Restriction endonuclease type IV Mrr domain-containing protein: reshaping a minibinder step by step

The target is the restriction endonuclease type IV Mrr domain-containing protein from Limosilactobacillus reuteri, and the sequence shown may be one domain of it.

Target: MERHVKSFTYAKYRQEPLASFVMKSEVGNTHDVYDKDEFNEFLKSTKLSEILEIVGKYKKEEFYPFVGKLFRIIGFESDVSRNGQNAQRADIVLNYQGKRTIPVEVKSKTEVSKINIKSIEQAFENKIILMSRQYGHFKKDDASFVVGFAYPSSASKANQLVSAYYKVYGVKIVLISISTLVKMAKETLVNNRQWDINDFIKNMGEVRLNG

Starting binder: SDLKLILEIDVDEDVNVEVFALIYVDDDDDDDDDFQYAEVDEDIEDDGEIHKIPLEFKNLKAGKNYKVRIAIEIESKDGNVGIRFIKLDIYVKS

The structures and outcomes here are all computed: each result is a predicted change in binding, and none has been measured.

Step one makes two substitutions in the binder, aspartate 32 to glutamine and aspartate 89 to glutamate. Asp32 sits in a loop and only grazes the target's Gln160; Asp89, on the last strand, has no lasting contact. The variant is far inferior by the score, so the working design stays as it is. The model finds no reliable placement for the changed binder, so there are no new contacts to read, and the old ones are too slight to explain so large a drop.

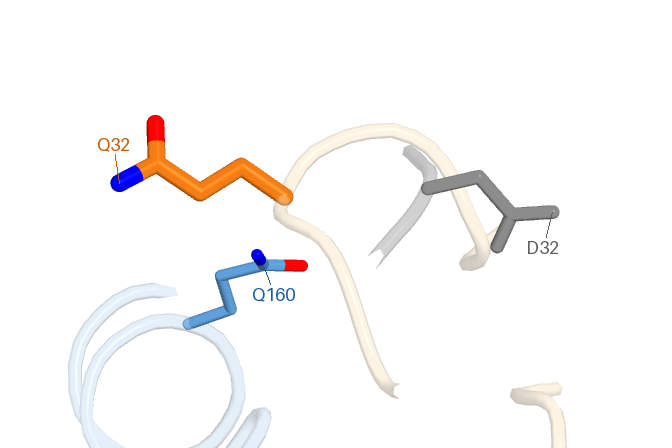
Aspartate 32 to glutamine near the target's Gln160, with the old side chain in gray, the new one in orange and the target in blue, the variant laid onto the earlier design's pose. The close-ups each come from a single predicted structure, whose polar contacts are dashed; only those that persist from model to model count as bonds in the text.

Step two pairs valine 25 to isoleucine with glutamate 73 to lysine. Val25 uses its backbone to hydrogen-bond the target's Lys157, while Glu73, on strand five, lies against His137 and Phe138. By the score this is far inferior too, and neither substitution is kept. Again no trustworthy pose emerges. Lysine reverses the charge at 73, but with two changes made together, the cause stays open.

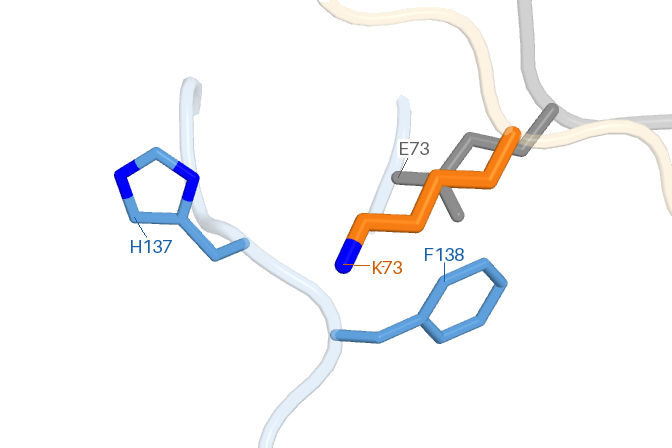
Glutamate 73 to lysine, beside the target's His137 and Phe138.

Step three brings glutamate 8 to tyrosine, phenylalanine 20 to arginine and aspartate 34 to glutamate. Glu8 hydrogen-bonds His4, touches Ser7 and pairs backbone to backbone with Phe8 of the target. Phe20 lies against Phe138 and Tyr169, and Asp34 touches nothing steadily. The score comes out level, and the working design is unchanged. The binder now sits differently: Tyr8 loses its contacts, while the Arg20 side chain hydrogen-bonds the backbone of the target's Val168 and rests on that residue. Perhaps this new polar contact offsets some of what is lost.

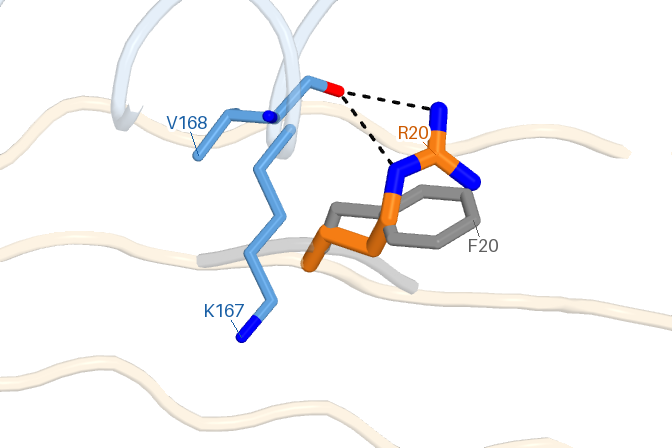
Phenylalanine 20 to arginine, near the target's Lys167 and Val168, with the old binder laid onto the new pose.

Step four combines glutamate 13 to methionine, aspartate 33 to glutamate and glutamate 73 to aspartate. Glu13, in a loop, lies against the target's Tyr10; Asp33 brushes Gln160; Glu73 still covers His137 and Phe138. The result is far inferior by the score, and all three are dropped. The model cannot place this binder with confidence either. Aspartate keeps the negative charge at 73, so a change of charge there cannot be the whole story across these variants.

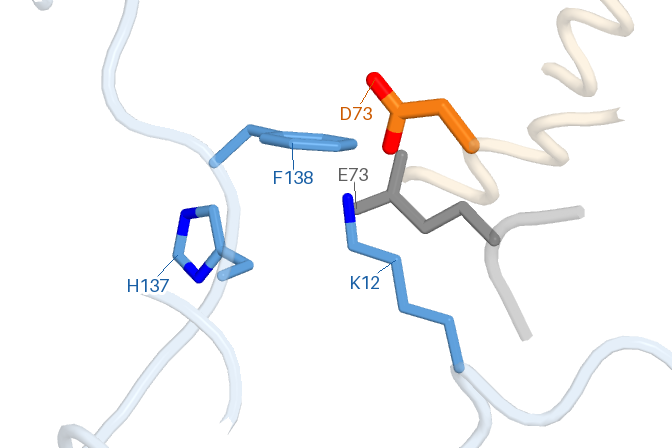
Glutamate 73 to aspartate, with the target's Lys12, His137 and Phe138.

Step five tries phenylalanine 20 to tyrosine, serine 76 to glutamine and valine 81 to tyrosine. Phe20 touches Phe138 and Tyr169, Ser76 skims Tyr10, and Val81 lies on Gly136. This trio is superior by the score, and all three substitutions enter the working design. Tyr20 keeps Tyr169 but gives up Phe138. Gln76 lightly reaches Tyr10, Ala11 and Lys12, and Tyr81 covers both Gly136 and His137. The larger side chains at 76 and 81 plausibly help by covering more of the target, though nothing separates the three.

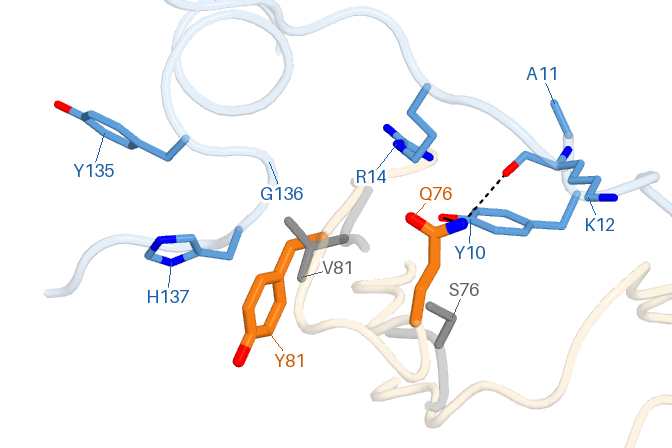
Valine 81 to tyrosine and serine 76 to glutamine, among target residues including Tyr10, Lys12, Gly136 and His137.

Step six takes tyrosine 24 to phenylalanine, tyrosine 81 to asparagine and arginine 84 to tyrosine. Tyr24 hydrogen-bonds Glu121 and rests on Leu161; Tyr81 has the contacts just described; Arg84 scarcely meets Tyr10. By the score the variant is far inferior, and the working design keeps its residues. The binder shifts. Phe24 now lies on Lys118, Asn81 merely grazes its old partners, and Tyr84 gains Phe8, Thr9 and Tyr10. One likely cost is at 24, where phenylalanine has no hydroxyl with which to hydrogen-bond Glu121.

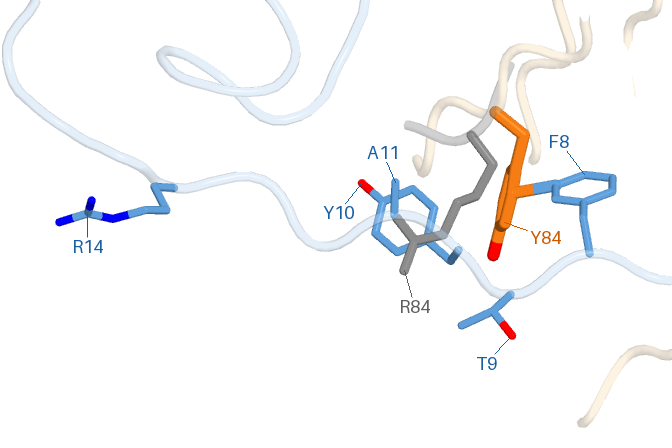
Arginine 84 to tyrosine, facing the target's Phe8, Thr9 and Tyr10.

Step seven makes glutamate 18 to serine and tyrosine 20 to leucine, both on strand two. Glu18 has no steady partner, and Tyr20 touches Tyr169. The pair is superior by the score, and both are carried forward. As the pose shifts, Leu20 settles against Ala164, Tyr165, Val168 and Tyr169, and the backbones of Ser18 and Leu20 both hydrogen-bond Tyr169. The binder's Leu22 moves to Ile117, Glu121 and Leu161. A greasy leucine probably suits this largely nonpolar stretch of helix, but the two substitutions come as a pair.

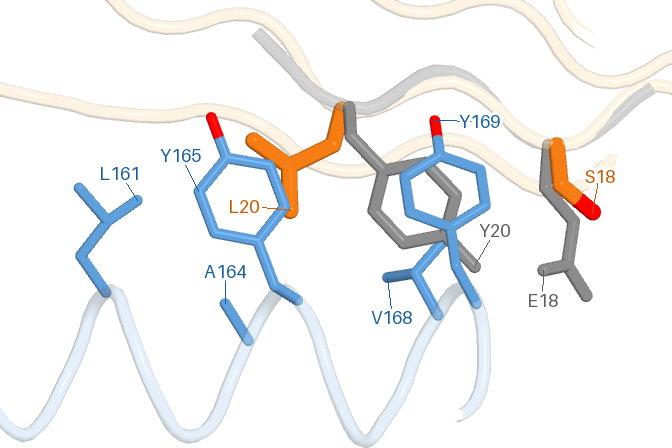
Tyrosine 20 to leucine and glutamate 18 to serine, against the target's Ala164, Tyr165, Val168 and Tyr169, with the old binder laid onto the new pose.

Step eight changes phenylalanine 35 to isoleucine, tyrosine 37 to valine and arginine 69 to tyrosine. Phe35 lies on Ile117 and Lys157, Tyr37 on Gln160, Leu161 and Ala164, and Arg69 along Glu121. Together they are far inferior by the score, and none is adopted. Tyr69 does well locally, touching Phe124, Glu125 and Tyr165 and hydrogen-bonding Glu125. Ile35 moves to Gln160 and Ala164, however, and Val37 keeps only Val168. Leu20 also loses Ala164 and Tyr165. Trading two aromatic side chains for smaller ones may leave this helix less well covered.

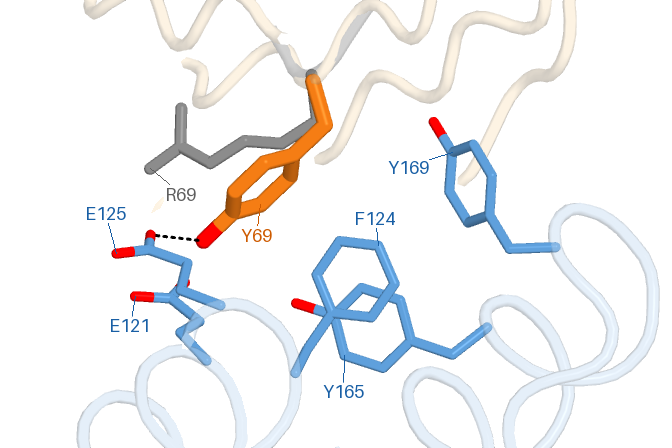
Arginine 69 to tyrosine, among the target's Glu121, Phe124, Glu125, Tyr165 and Tyr169, with the old binder laid onto the new pose.

Step nine groups aspartate 10 to lysine, valine 19 to isoleucine and leucine 88 to valine. Asp10 pairs backbone to backbone with the target's Tyr10, Val19 brushes Tyr169, and Leu88 brushes Val5. The variant is neither superior nor inferior by the score, so the working design stands. Lys10 loses the backbone pairing and only skims Phe8, Thr9 and Tyr10; positions 19 and 88 hardly change. Elsewhere, Phe35 gains Leu161 while Leu7 loses Val5, a mix of gains and losses that fits an even result.

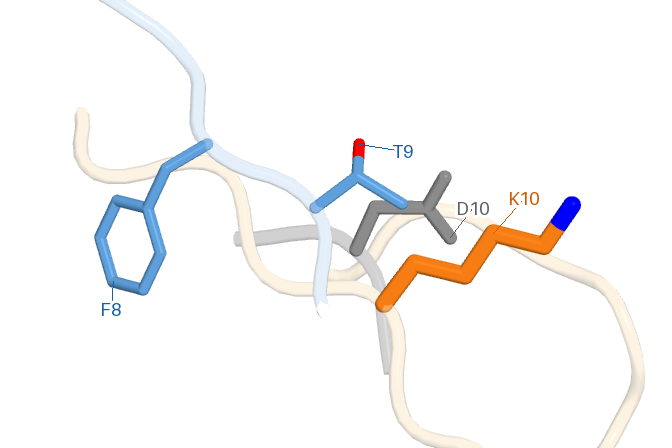
Aspartate 10 to lysine, near the target's Phe8 and Thr9.

Step ten sets aspartate 12 to tryptophan, aspartate 32 to phenylalanine and leucine 88 to asparagine. Asp12 grazes Tyr10, Ala11 and Lys12. Asp32 now rests on Asn116 and Ile117, and Leu88 still skims Val5. The outcome is far inferior by the score, and all three are rejected. Trp12 lies on Lys12, Phe32 swings to Gln160 and Leu161, and Asn88 touches nothing. The shifted binder also loses Ser18's backbone bond and Leu20's contact with Ala164. Giving up a charged, polar group beside Asn116 may be part of the cost.

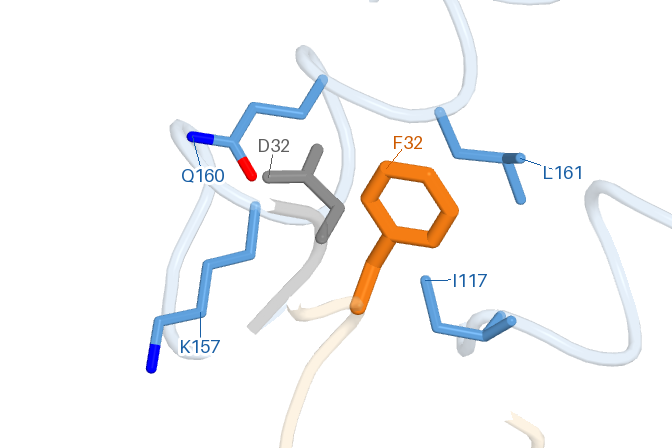
Aspartate 32 to phenylalanine, with the target's Ile117, Lys157, Gln160 and Leu161, the old binder laid onto the new pose.

Step eleven applies aspartate 2 to glutamate and isoleucine 74 to glutamine. Asp2 pairs with Met1 through the backbone, and Ile74 lies against Tyr10. The variant is inferior by the score, plainly though not drastically, and is set aside. Glu2 keeps its pairing, while Gln74 only skims Tyr10. A polar amide is probably a poorer match than isoleucine for that aromatic ring, although the pose also shifts and Leu20 loses Ala164 and Tyr165.

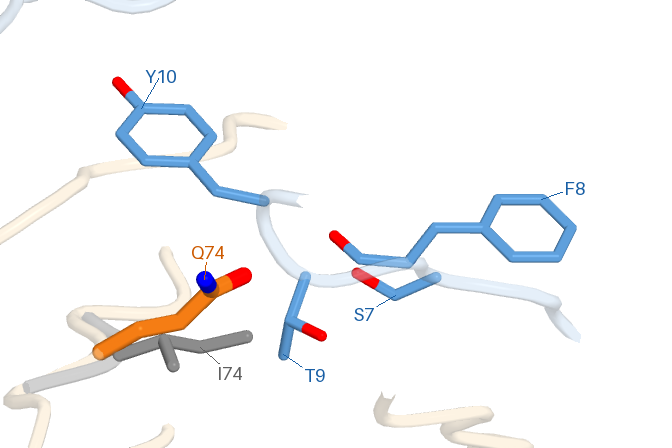
Isoleucine 74 to glutamine, by the target's Ser7, Phe8, Thr9 and Tyr10, with the old binder laid onto the new pose.

Step twelve puts tyrosine at two places, phenylalanine 35 to tyrosine and isoleucine 90 to tyrosine. Phe35 covers Ile117 and Lys157; Ile90, near the binder's end, lies on Arg3. By the score this is far inferior, and the working design holds. Yet Tyr35 keeps both partners, adds Leu161, and hydrogen-bonds the backbone of Lys157 through its side chain, while Tyr90 moves to Lys6. Those local contacts don't explain the drop. Losses elsewhere, at Leu7, Ser18 and Leu22, may contribute.

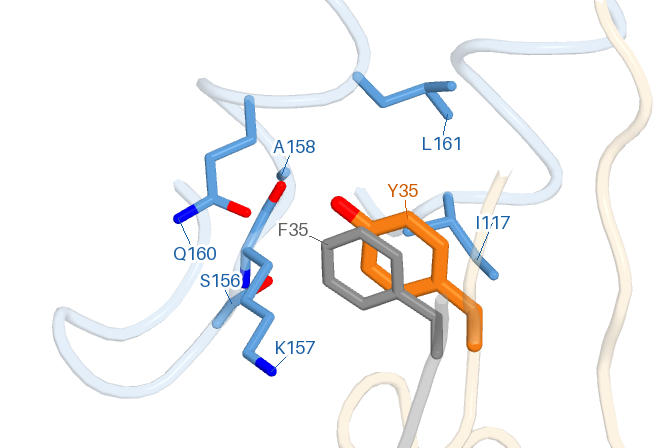
Phenylalanine 35 to tyrosine, surrounded by target residues including Ile117, Lys157 and Leu161.

Step thirteen alters isoleucine 9 to valine, aspartate 10 to tryptophan and glutamate 13 to tryptophan. Ile9 brushes Phe8, Asp10 has its backbone pairing with Tyr10, and Glu13 has no steady contact. The trio is far inferior by the score, and nothing is carried forward. With no dependable pose, the contacts cannot say which substitution does the harm.

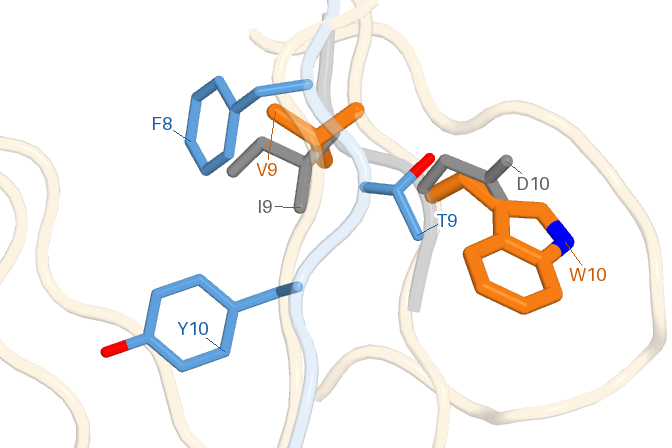
Aspartate 10 to tryptophan and isoleucine 9 to valine, near the target's Phe8, Thr9 and Tyr10, the variant laid onto the earlier design's pose.

Step fourteen joins glutamate 73 to tryptophan, arginine 84 to glutamine and aspartate 89 to methionine. Glu73 now rests on Tyr169, Arg84 on Tyr10, and Asp89 barely meets Arg3. Once more the variant is far inferior by the score, and the working design is retained. Trp73 touches both Phe138 and Tyr169, Gln84 hydrogen-bonds Ser7, and Met89 changes little. Tyr37 loses Leu161 and Ile83 loses Tyr169, but these contacts hardly account for so large a fall.

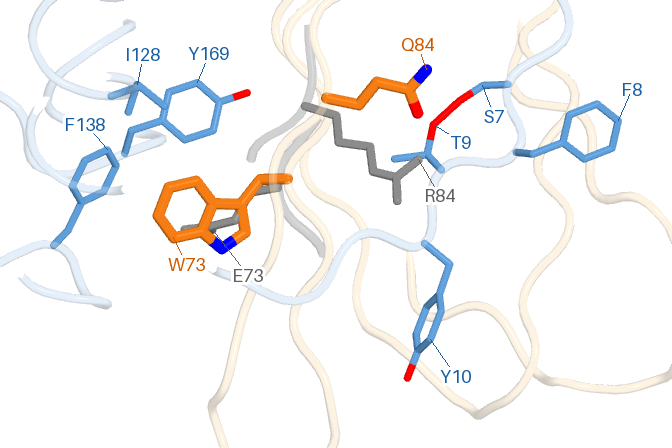
Arginine 84 to glutamine and glutamate 73 to tryptophan, with target residues including Ser7, Tyr10, Phe138 and Tyr169.

Step fifteen returns to aspartate 10 to lysine, now with glutamate 73 to leucine and arginine 84 to glutamate. The old contacts are those just seen: Asp10's backbone pairing with Tyr10, Glu73 on Tyr169, Arg84 on Tyr10. This combination is superior by the score, and all three join the working design. Leu73 touches Phe138 and Tyr169, Lys10 skims Tyr10, and Glu84 brushes Phe8 and Tyr13. Tyr81 also reaches Lys140. A nonpolar leucine plausibly suits the two aromatic residues, but its share of the gain is not isolated.

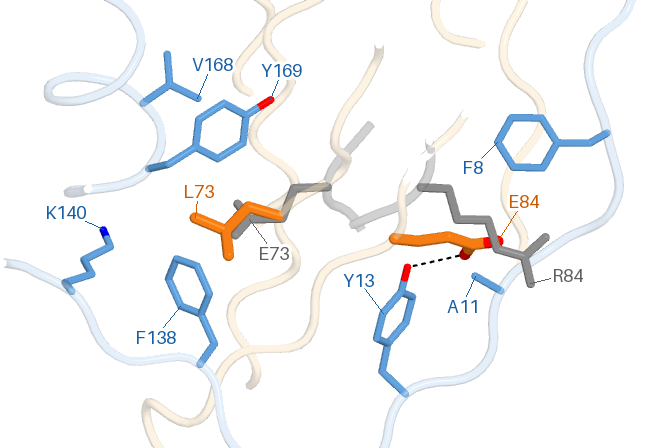
Arginine 84 to glutamate and glutamate 73 to leucine, with target residues including Phe8, Tyr13, Phe138 and Tyr169.

That last working design is the best of the run, and it is predicted to be far superior to the starting binder.

Best design: SDLKLILEIKVDEDVNVSVLALIYVDDDDDDDDDFQYAEVDEDIEDDGEIHKIPLEFKNLKAGKNYKVRIAILIEQKDGNYGIEFIKLDIYVKS

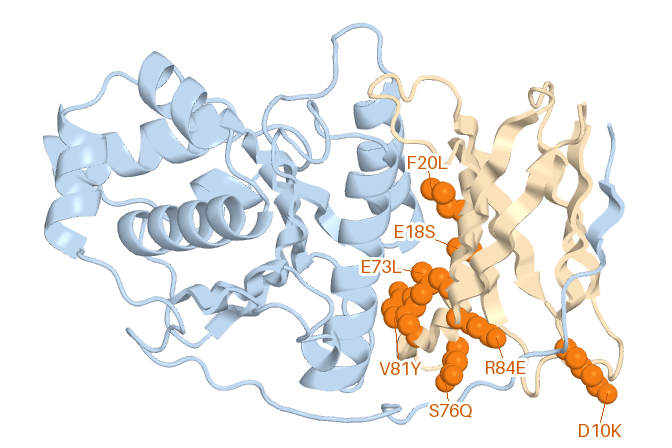
The whole complex, target in pale blue and binder in pale orange, with the side chains that differ from the start shown as orange spheres.

So what does this target want from a binder? First, the predictions favor nonpolar side chains against its helices. Leu20 covers Ala164, Tyr165, Val168 and Tyr169, and Leu22 covers Ile117 and Leu161. Leu73 meets Phe138 and Tyr169; lysine, aspartate and tryptophan at 73 all appear in far inferior variants, though always with other changes.

Second, they favor keeping Phe35 and Tyr37 as they are, and a tyrosine at 81, near Phe138 and Lys140. Third, they favor charge where it finds a partner: Asp26 with Lys118, Glu39 with Lys167, Lys87 with Glu125. Asp32 belongs here too, hydrogen-bonding Ser156 and the backbone of Ile117; both replacements tried there came in far inferior variants.

Fourth, the edge strand pairs with the target's first residues through its backbone, at Asp2, Lys4 and Ile6, and is best left in place. What to avoid, on these predictions, is tryptophan in the loop at 10, 12 or 13, and polar glutamine at 74. Because every step mixes substitutions, these remain leanings, not proofs. And a fine new local contact, as at Tyr35 or Tyr69, does not guarantee a better predicted binder.